Interviewer: The target is the MOR1-like protein from fabids, with this sequence: MPRVLAGTNGPTDWNEALDIISFGSPEQSVEGMKVVCHELTQATNDPEGSAMDELIKDADRLVSCLANKVAKTFDFSLTGASSRSCKYVLNTLMQTFQNKRLAYAVKESTLDSLIIELLMWLLDERVPHMDDGSQLLKALNVLMLKILDNADRTSSFVVLINLLRPLDP

The starting minibinder is: MRRRRSSSSLISEIVLKLFKEAAARGSIAEDLEKEKSILKEMIEEAKDSEIAEILKEVLKILESILK

Predicted complex (target, then binder):
């Protein structure tokens, strides 16, 4: 569906947005994340429509795409660049998991990959020294708590228990 | 090589904290009997280590939410 908002420069629909998030530079992906956030807001504000049902079908692709982008944006900012794209990806994930129906639909394997990624950055000693590093650490922590609050409860506990398994002999 | 004992302990403490927060928010979780068994094995393998105490606390919480 081309939207009336298509007058803005950048991706105009959901699939274009996910493509630029997946394959664009950290800076380019911000425009895709703006479209995603807009679609999430529209679907949340119209619970009687079918928009949220369609987003739920795509929940894992969205979250997987964003999880991969976390690493890319943090790596970019570790070079000394702005943390703007880091903040956008964490905020987009935050908006995704704020919606309980959407958060519940995320599969266990997708949650596992995401939680591992977020925990790795939360514990990375370089993050406090990044642009707005203390703000990024707070965002990581708040996001992890939001995920655990709204995602499938059983899947969340499985993921947490898996993190306690020994990694090396 | 990195300091492995401190890093492993820190991760486990964070996971325990997250587990406590998740357990506190809601009611009974389902379908975690396999994970309970895995925790018991992990505790036995960890013996008297610092991680064993964390794992025991996680198991206790898990058992409380399965009821």
């Amino acid at each position: 569906m081309p939207r009336v908002l298509a007058g803005t420069n950048g991706p105009t629909d959901w699939n274009e947005a996910l493509d630029i998030i997946s394959f664009g530079s950290p800076e380019q992906s911000v425009e895709g994340m703006k479209v995603v956030c807009h679609e999430l807001t529209q679907a949340t504000n119209d619970p009687e429509g079918s928009a949220m049902d369609e987003l739920i079908k795509d929940a894992d692709r969205l979250v997987s795409c964003l999880a991969n982008k976390v690493a890319k944006t943090f790596d970019f900012s570790l070079t000394g660049a702005s943390s703007r794209s880091c903040k956008y990806v964490l905020n987009t994930l935050m908006q995704t998991f704020q919606n309980k129906r959407l958060a519940y639909a995320v599969k266990e394997s997708t949650l596992d990959s995401l939680i591992i990624e977020l925990l790795m950055w939360l514990l990375d000693e370089r993050v406090p020294h990044m642009d707005d590093g203390s703000q990024l650490l707070k965002a990581l922590n708040v996001l992890m708590l939001k995920i655990l609050d709204n995602a499938d409860r059983t899947s969340s506990f499985v993921v947490l228990i898996n993190l306690l398994r020994p990694l090396d002999p | 090589m990195r300091r492995r004992r401190s890093s492993s302990s820190l991760i486990s403490e964070i996971v325990l904290k997250l587990f406590k927060e998740a357990a506190a928010r809601g009611s009974i979780a389902e379908d975690l009997e396999k994970e309970k068994s895995i925790l018991k094995e992990m505790i036995e393998e960890a013996k008297d280590s610092e991680i064993a105490e964390i794992l025991k606390e996680v198991l206790k919480i898990l058992e409380s939410i399965l009821k």

Designer: All structures and outcomes here are model predictions, so experiments might show something different.

Interviewer: The first trial makes the binder mutation F19Y. What happens?

Designer: It comes out far behind the start in the prediction. F19, in the binder's first helix, rests against target F157, L160 and I161, and with tyrosine the model finds no reliable placement for the binder. Tyrosine adds only a hydroxyl, but burying that polar group among hydrophobic side chains without a hydrogen-bond partner is probably costly.

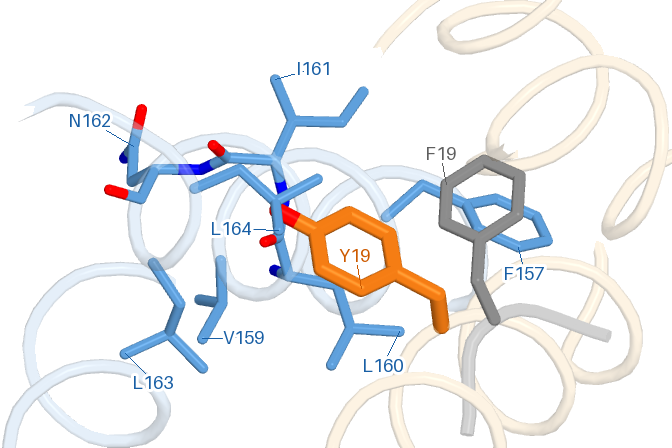
Binder mutation F19Y near target F157, L160 and I161, with the old side chain gray, the new one orange and target residues blue. Each close-up shows one of several predicted models, with close polar atoms joined by dashes; a bond that most other predictions lack is treated as absent in the text.

Interviewer: What about A23F together with E30K?

Designer: That pair is expected to reduce affinity. Binder A23, in the first helix, touches target F157 and makes a backbone hydrogen bond to target R153, while E30, in the following loop, makes one to target T154. The variant's position is uncertain. A bulky ring or a reversed charge could disturb this close approach, but I can't separate the two.

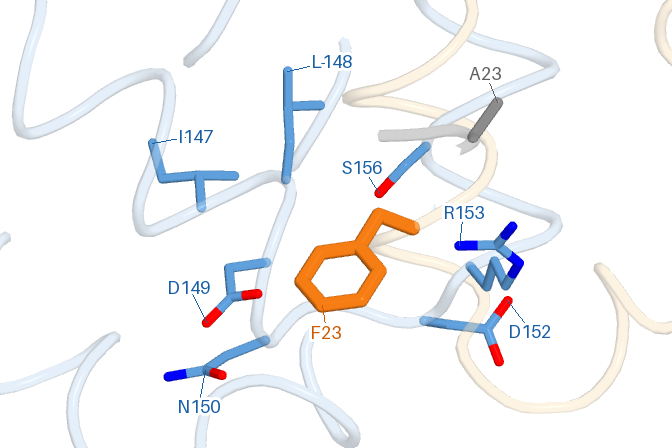
Binder mutation A23F near target D149, R153 and S156.

Interviewer: How does L55N fare?

Designer: By the model, it is much less likely to bind. L55 reaches from the binder's third helix to target L164, and the asparagine variant has no dependable docking. A short, polar amide is probably a poor cover for that leucine.

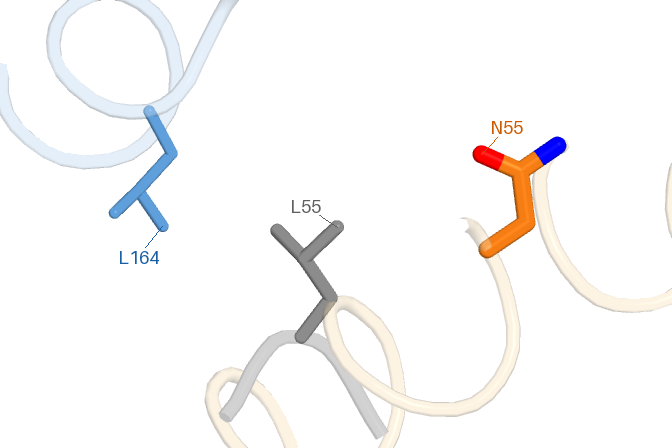
Binder mutation L55N beside target L164.

Interviewer: And I11L with L32I?

Designer: The prediction puts them behind the starting design. Binder I11, in the first helix, meets target L123, and loop residue L32 lies against target T154 and F157. The new contacts are unresolved. Both mutations preserve size and hydrophobicity while moving a branch point, which suggests that shape matters at one or both sites.

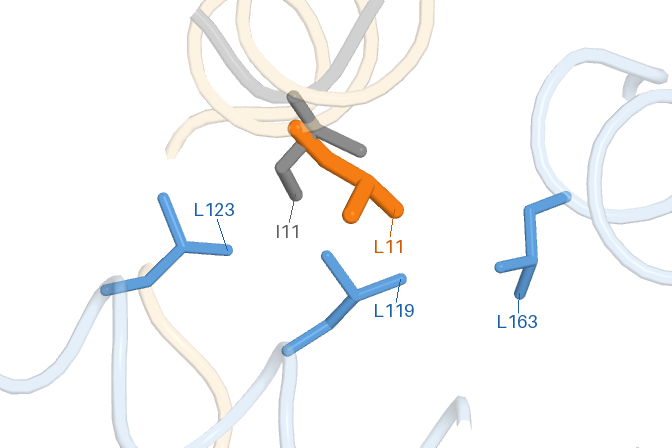
Binder mutation I11L with target L119, L123 and L163.

Interviewer: What do S12L and L32W do together?

Designer: They are expected to reduce affinity sharply. Binder S12, in the first helix, only grazes target L164, whereas L32 sits against target T154 and F157. Both side chains grow, and the model cannot place the result with confidence. Tryptophan may crowd the loop's contact, though the new leucine could also be responsible.

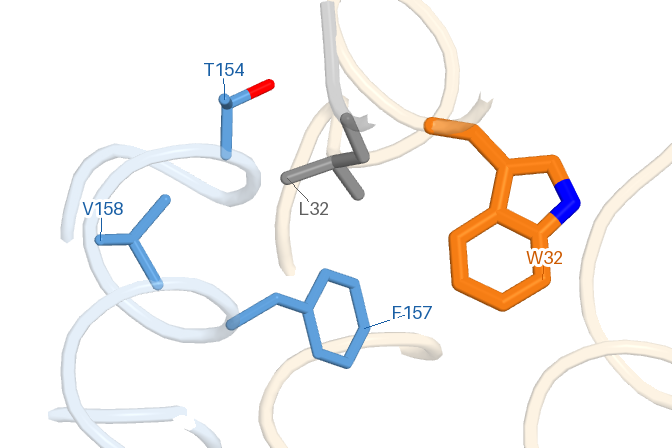
Binder mutation L32W near target T154, F157 and V158.

Interviewer: How does M42L compare?

Designer: It falls far behind in the prediction. M42, in the binder's second helix, lies against target L164 and R165, and no clear binding arrangement emerges with leucine. Since both residues are hydrophobic, I infer that methionine's longer, flexible chain fits where a branched one does not.

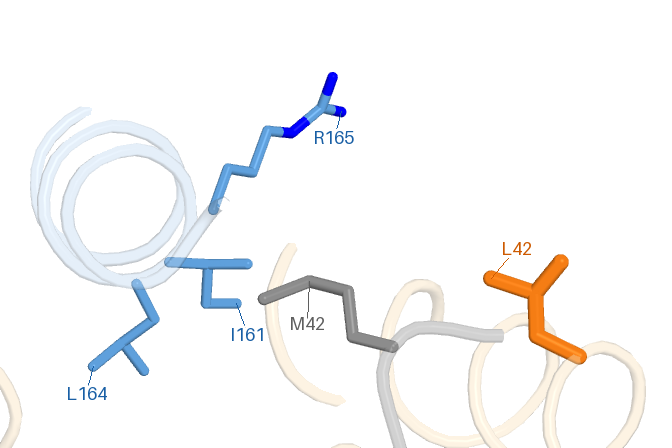
Binder mutation M42L with target I161, L164 and R165.

Interviewer: What comes of L32P plus E35D?

Designer: This variant is less likely to bind, by the model. It alters the loop leucine facing target T154 and F157, and shortens the second-helix glutamate lying against target V158 and I161. Its own contacts are uncertain. Proline restricts the backbone, and aspartate offers less carbon for hydrophobic contact, so either could hurt.

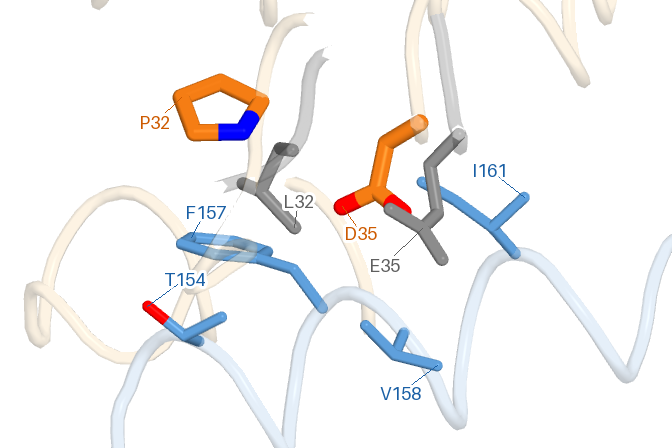
Binder mutations L32P and E35D near target T154, F157, V158 and I161.

Interviewer: What about R25D and E30D?

Designer: A large reduction in affinity is expected. R25, in the binder's first helix, forms a salt bridge with target D149, and binder E30 has its backbone bond to target T154. The variant cannot be placed reliably. Aspartate at 25 would plausibly turn attraction into repulsion, although the shorter side chain at 30 may contribute.

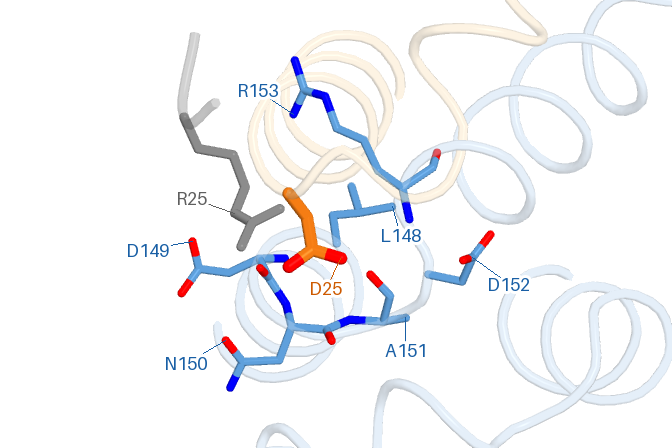
Binder mutation R25D near target L148, D149 and R153.

Interviewer: And A29V combined with E35D?

Designer: They come out behind in the prediction, so the start remains the best design so far. Binder A29, in the loop, contacts target F157, and binder E35 lies along target V158 and I161. With no trustworthy structure for the variant, I can only suggest that valine crowds the ring or that aspartate reaches too little of the target.

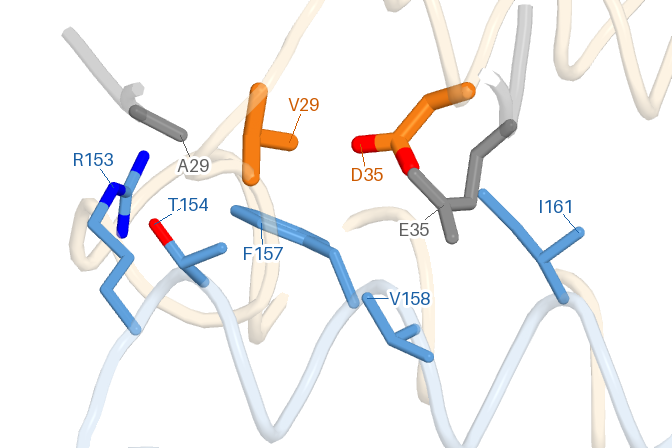
Binder mutations A29V and E35D near target F157, V158 and I161.

Interviewer: What does S6R do?

Designer: It is expected to enhance affinity, and it is carried forward in the best design so far. Neither serine nor arginine at this first-helix position keeps a stable contact with the target. Elsewhere, binder I28 gains contact with target R153, and binder E30 gains a hydrogen bond to target T154 while nearing the like-charged target D152. Binder L32 loses contact with target F157. These mixed, indirect shifts don't clearly explain the gain.

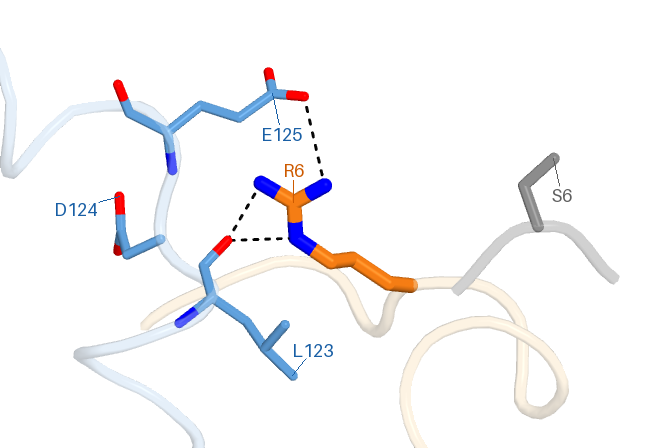
Binder mutation S6R with target L123, D124 and E125.

Interviewer: On that background, how do I38V and L55K fare?

Designer: The design is more likely to bind, by the model, and both mutations stay. In the binder's second helix, I38 brushes target I161 and R165, while valine brushes only R165. Binder K55 keeps the contact that leucine made with target L164. Lysine's long carbon chain can cover a hydrophobic residue while leaving its charge in water, which might explain the contrast with asparagine. Neither mutation can be credited alone, though.

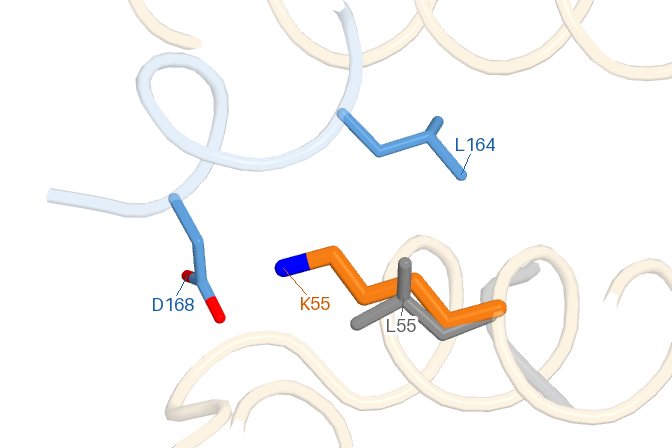
Binder mutation L55K near target L164 and D168.

Interviewer: What happens when F19Y is made on this updated design?

Designer: It again lands far behind in the prediction. Binder F19 still nestles against target F157, L160 and I161, and tyrosine again leaves the docking uncertain. The same result on two backgrounds strengthens the inference that this patch tolerates the hydroxyl poorly.

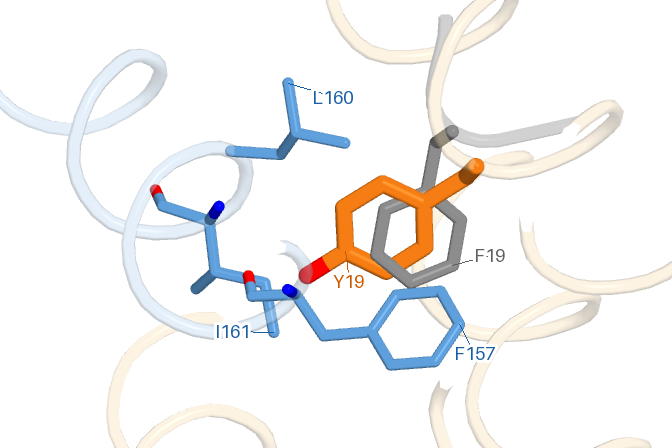
Binder mutation F19Y beside target F157, L160 and I161.

Interviewer: How about R25M with E30L?

Designer: The model makes that variant much less likely to bind. In the best design so far, R25 hydrogen-bonds to the backbone of target L148 and touches D149, though it lies near the positive target R153. Binder E30 touches and hydrogen-bonds to target T154. The new contacts are unresolved, but hydrophobic side chains would probably give up these polar interactions.

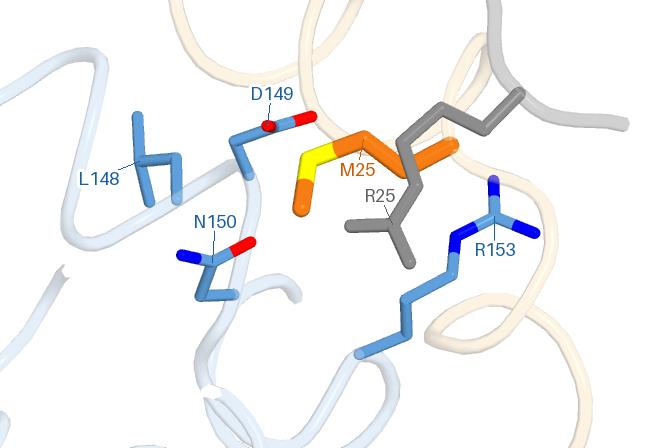
Binder mutation R25M near target L148, D149 and R153.

Interviewer: What is the outcome for A22L and R25K?

Designer: They come out ahead in the prediction, giving a new best design so far. In the binder's first helix, L22 keeps alanine's backbone hydrogen bond to target R153 and its contact with F157, and adds packing against target R153 and S156. Binder K25 trades arginine's bond to the target L148 backbone for one to the D149 backbone, and forms a salt bridge with D149.

Binder A23 also regains its backbone bond to target R153, while binder E21 loses its packing against target L145 and binder E30 its hydrogen bond to target T154. Fuller packing and a better-placed charge are both plausible causes.

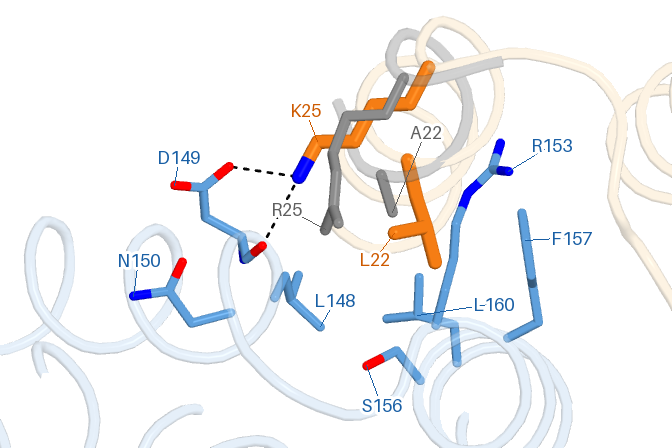
Binder mutations A22L and R25K with target D149, R153, S156 and F157.

Interviewer: And K25R together with D31E?

Designer: These are expected to reduce affinity, so neither is kept. Arginine retains the salt bridge with target D149, but its hydrogen bond moves from that residue's backbone back to L148. In the binder's loop, D31 has no lasting target contact, whereas E31 hydrogen-bonds to target T154. Binder A23 loses its backbone bond to target R153. Lysine may suit the local geometry better, though this trial doesn't isolate it, and a new hydrogen bond evidently guarantees no gain.

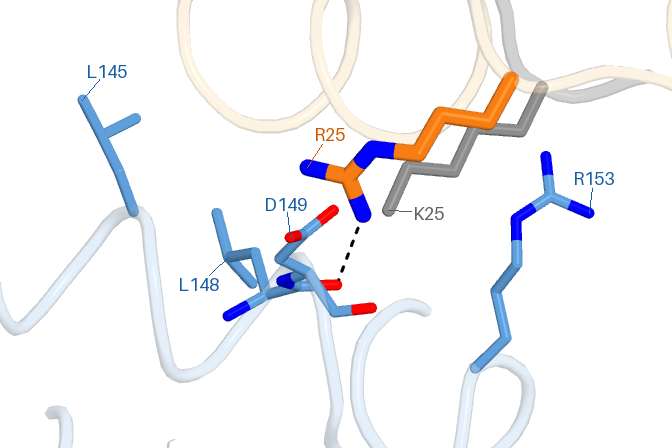
Binder mutation K25R near target L145, L148, D149 and R153.

Interviewer: What follows from L18T and I28N?

Designer: The variant is far less likely to bind, by the model. L18, in the binder's first helix, contacts target L148 and L160, while threonine holds no consistent contact. The binder also sits differently: its loop residue 28 skims target R153 as isoleucine but target P166 as asparagine. Losing a hydrophobic anchor at 18 may allow that shift, with a possible contribution from the loop mutation.

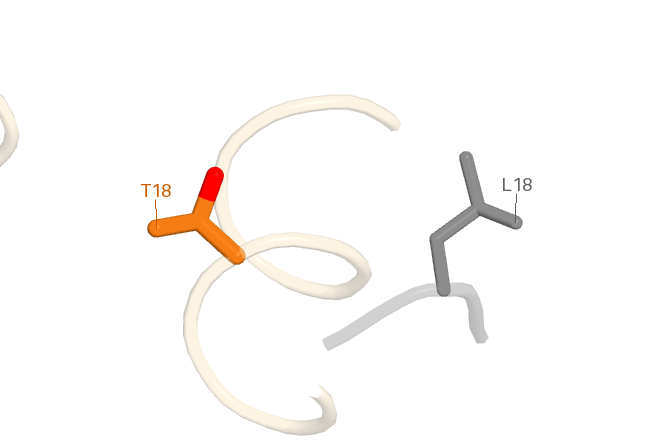
Binder mutation L18T, with no target residue close enough to be drawn.

Interviewer: How do L39A and E45K do?

Designer: The prediction leaves them far behind the best design so far. Both lie in the binder's second helix, where L39 now only lightly contacts target I161 and L164, and E45 has no regular target partner. The variant's placement is uncertain, and these sparse contacts don't explain so large a loss. Alanine might weaken the binder's own core, or the charge reversal might be unfavorable.

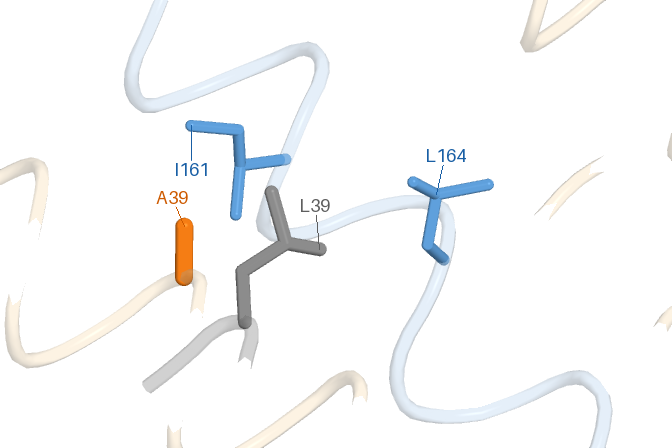
Binder mutation L39A near target I161 and L164.

Interviewer: What about E21L with E35D?

Designer: They are expected to reduce affinity greatly and are not kept. Binder E21, in the first helix, just grazes target L145, while binder E35 still rests against target V158 and I161. No convincing complex emerges for the variant. Every trial containing E35D falls behind, hinting that glutamate's length matters, but each includes a second mutation.

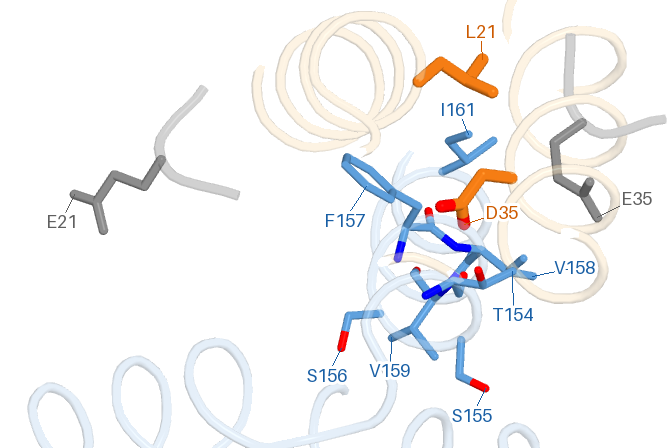
Binder mutations E21L and E35D with target F157, V158 and I161.

Interviewer: Which design is best overall?

Designer: The one carrying S6R, A22L, R25K, I38V and L55K. By the model, it is far more likely to bind than the start, and its interface is predicted with confidence.

Its sequence is: MRRRRRSSSLISEIVLKLFKELAAKGSIAEDLEKEKSVLKEMIEEAKDSEIAEIKKEVLKILESILK

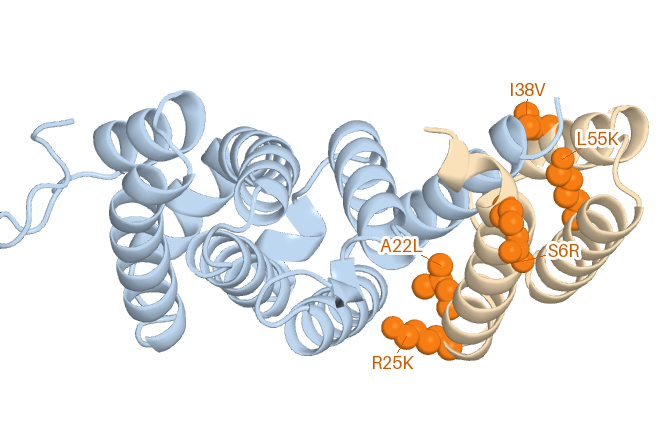
The whole final complex, with the target pale blue, the binder pale orange and side chains that differ from the start as orange spheres.

Interviewer: So what does this target want from a binder?

Designer: The predictions favor a closely fitted hydrophobic face. On the binder's first helix, L10, I11 and I14 cover the target patch formed by L119 and L123. Binder V15, L18 and F19 continue across target L148, F157, L160, I161, L163 and L164. Binder L32 and I65 add cover for target F157, binder E35 lies along target V158 and I161, and binder M42, K55 and V58 gather around target L164. Single mutations give the clearest preferences: phenylalanine over tyrosine at 19, methionine over leucine at 42, and leucine over asparagine at 55, where lysine also serves. Arginine at 6 is favored too, without a clear structural reason.

At the polar edge, the predictions favor backbone hydrogen bonds from binder positions 22, 23 and 26 to target R153, with leucine at 22 alongside a lysine at 25 that pairs with target D149. On the weaker evidence of paired mutations, they favor avoiding a neutral or negative residue at 25, a small polar one at 18, extra bulk at 23 or 29, a reshaped side chain at 32, and shorter ones at 35 or 39.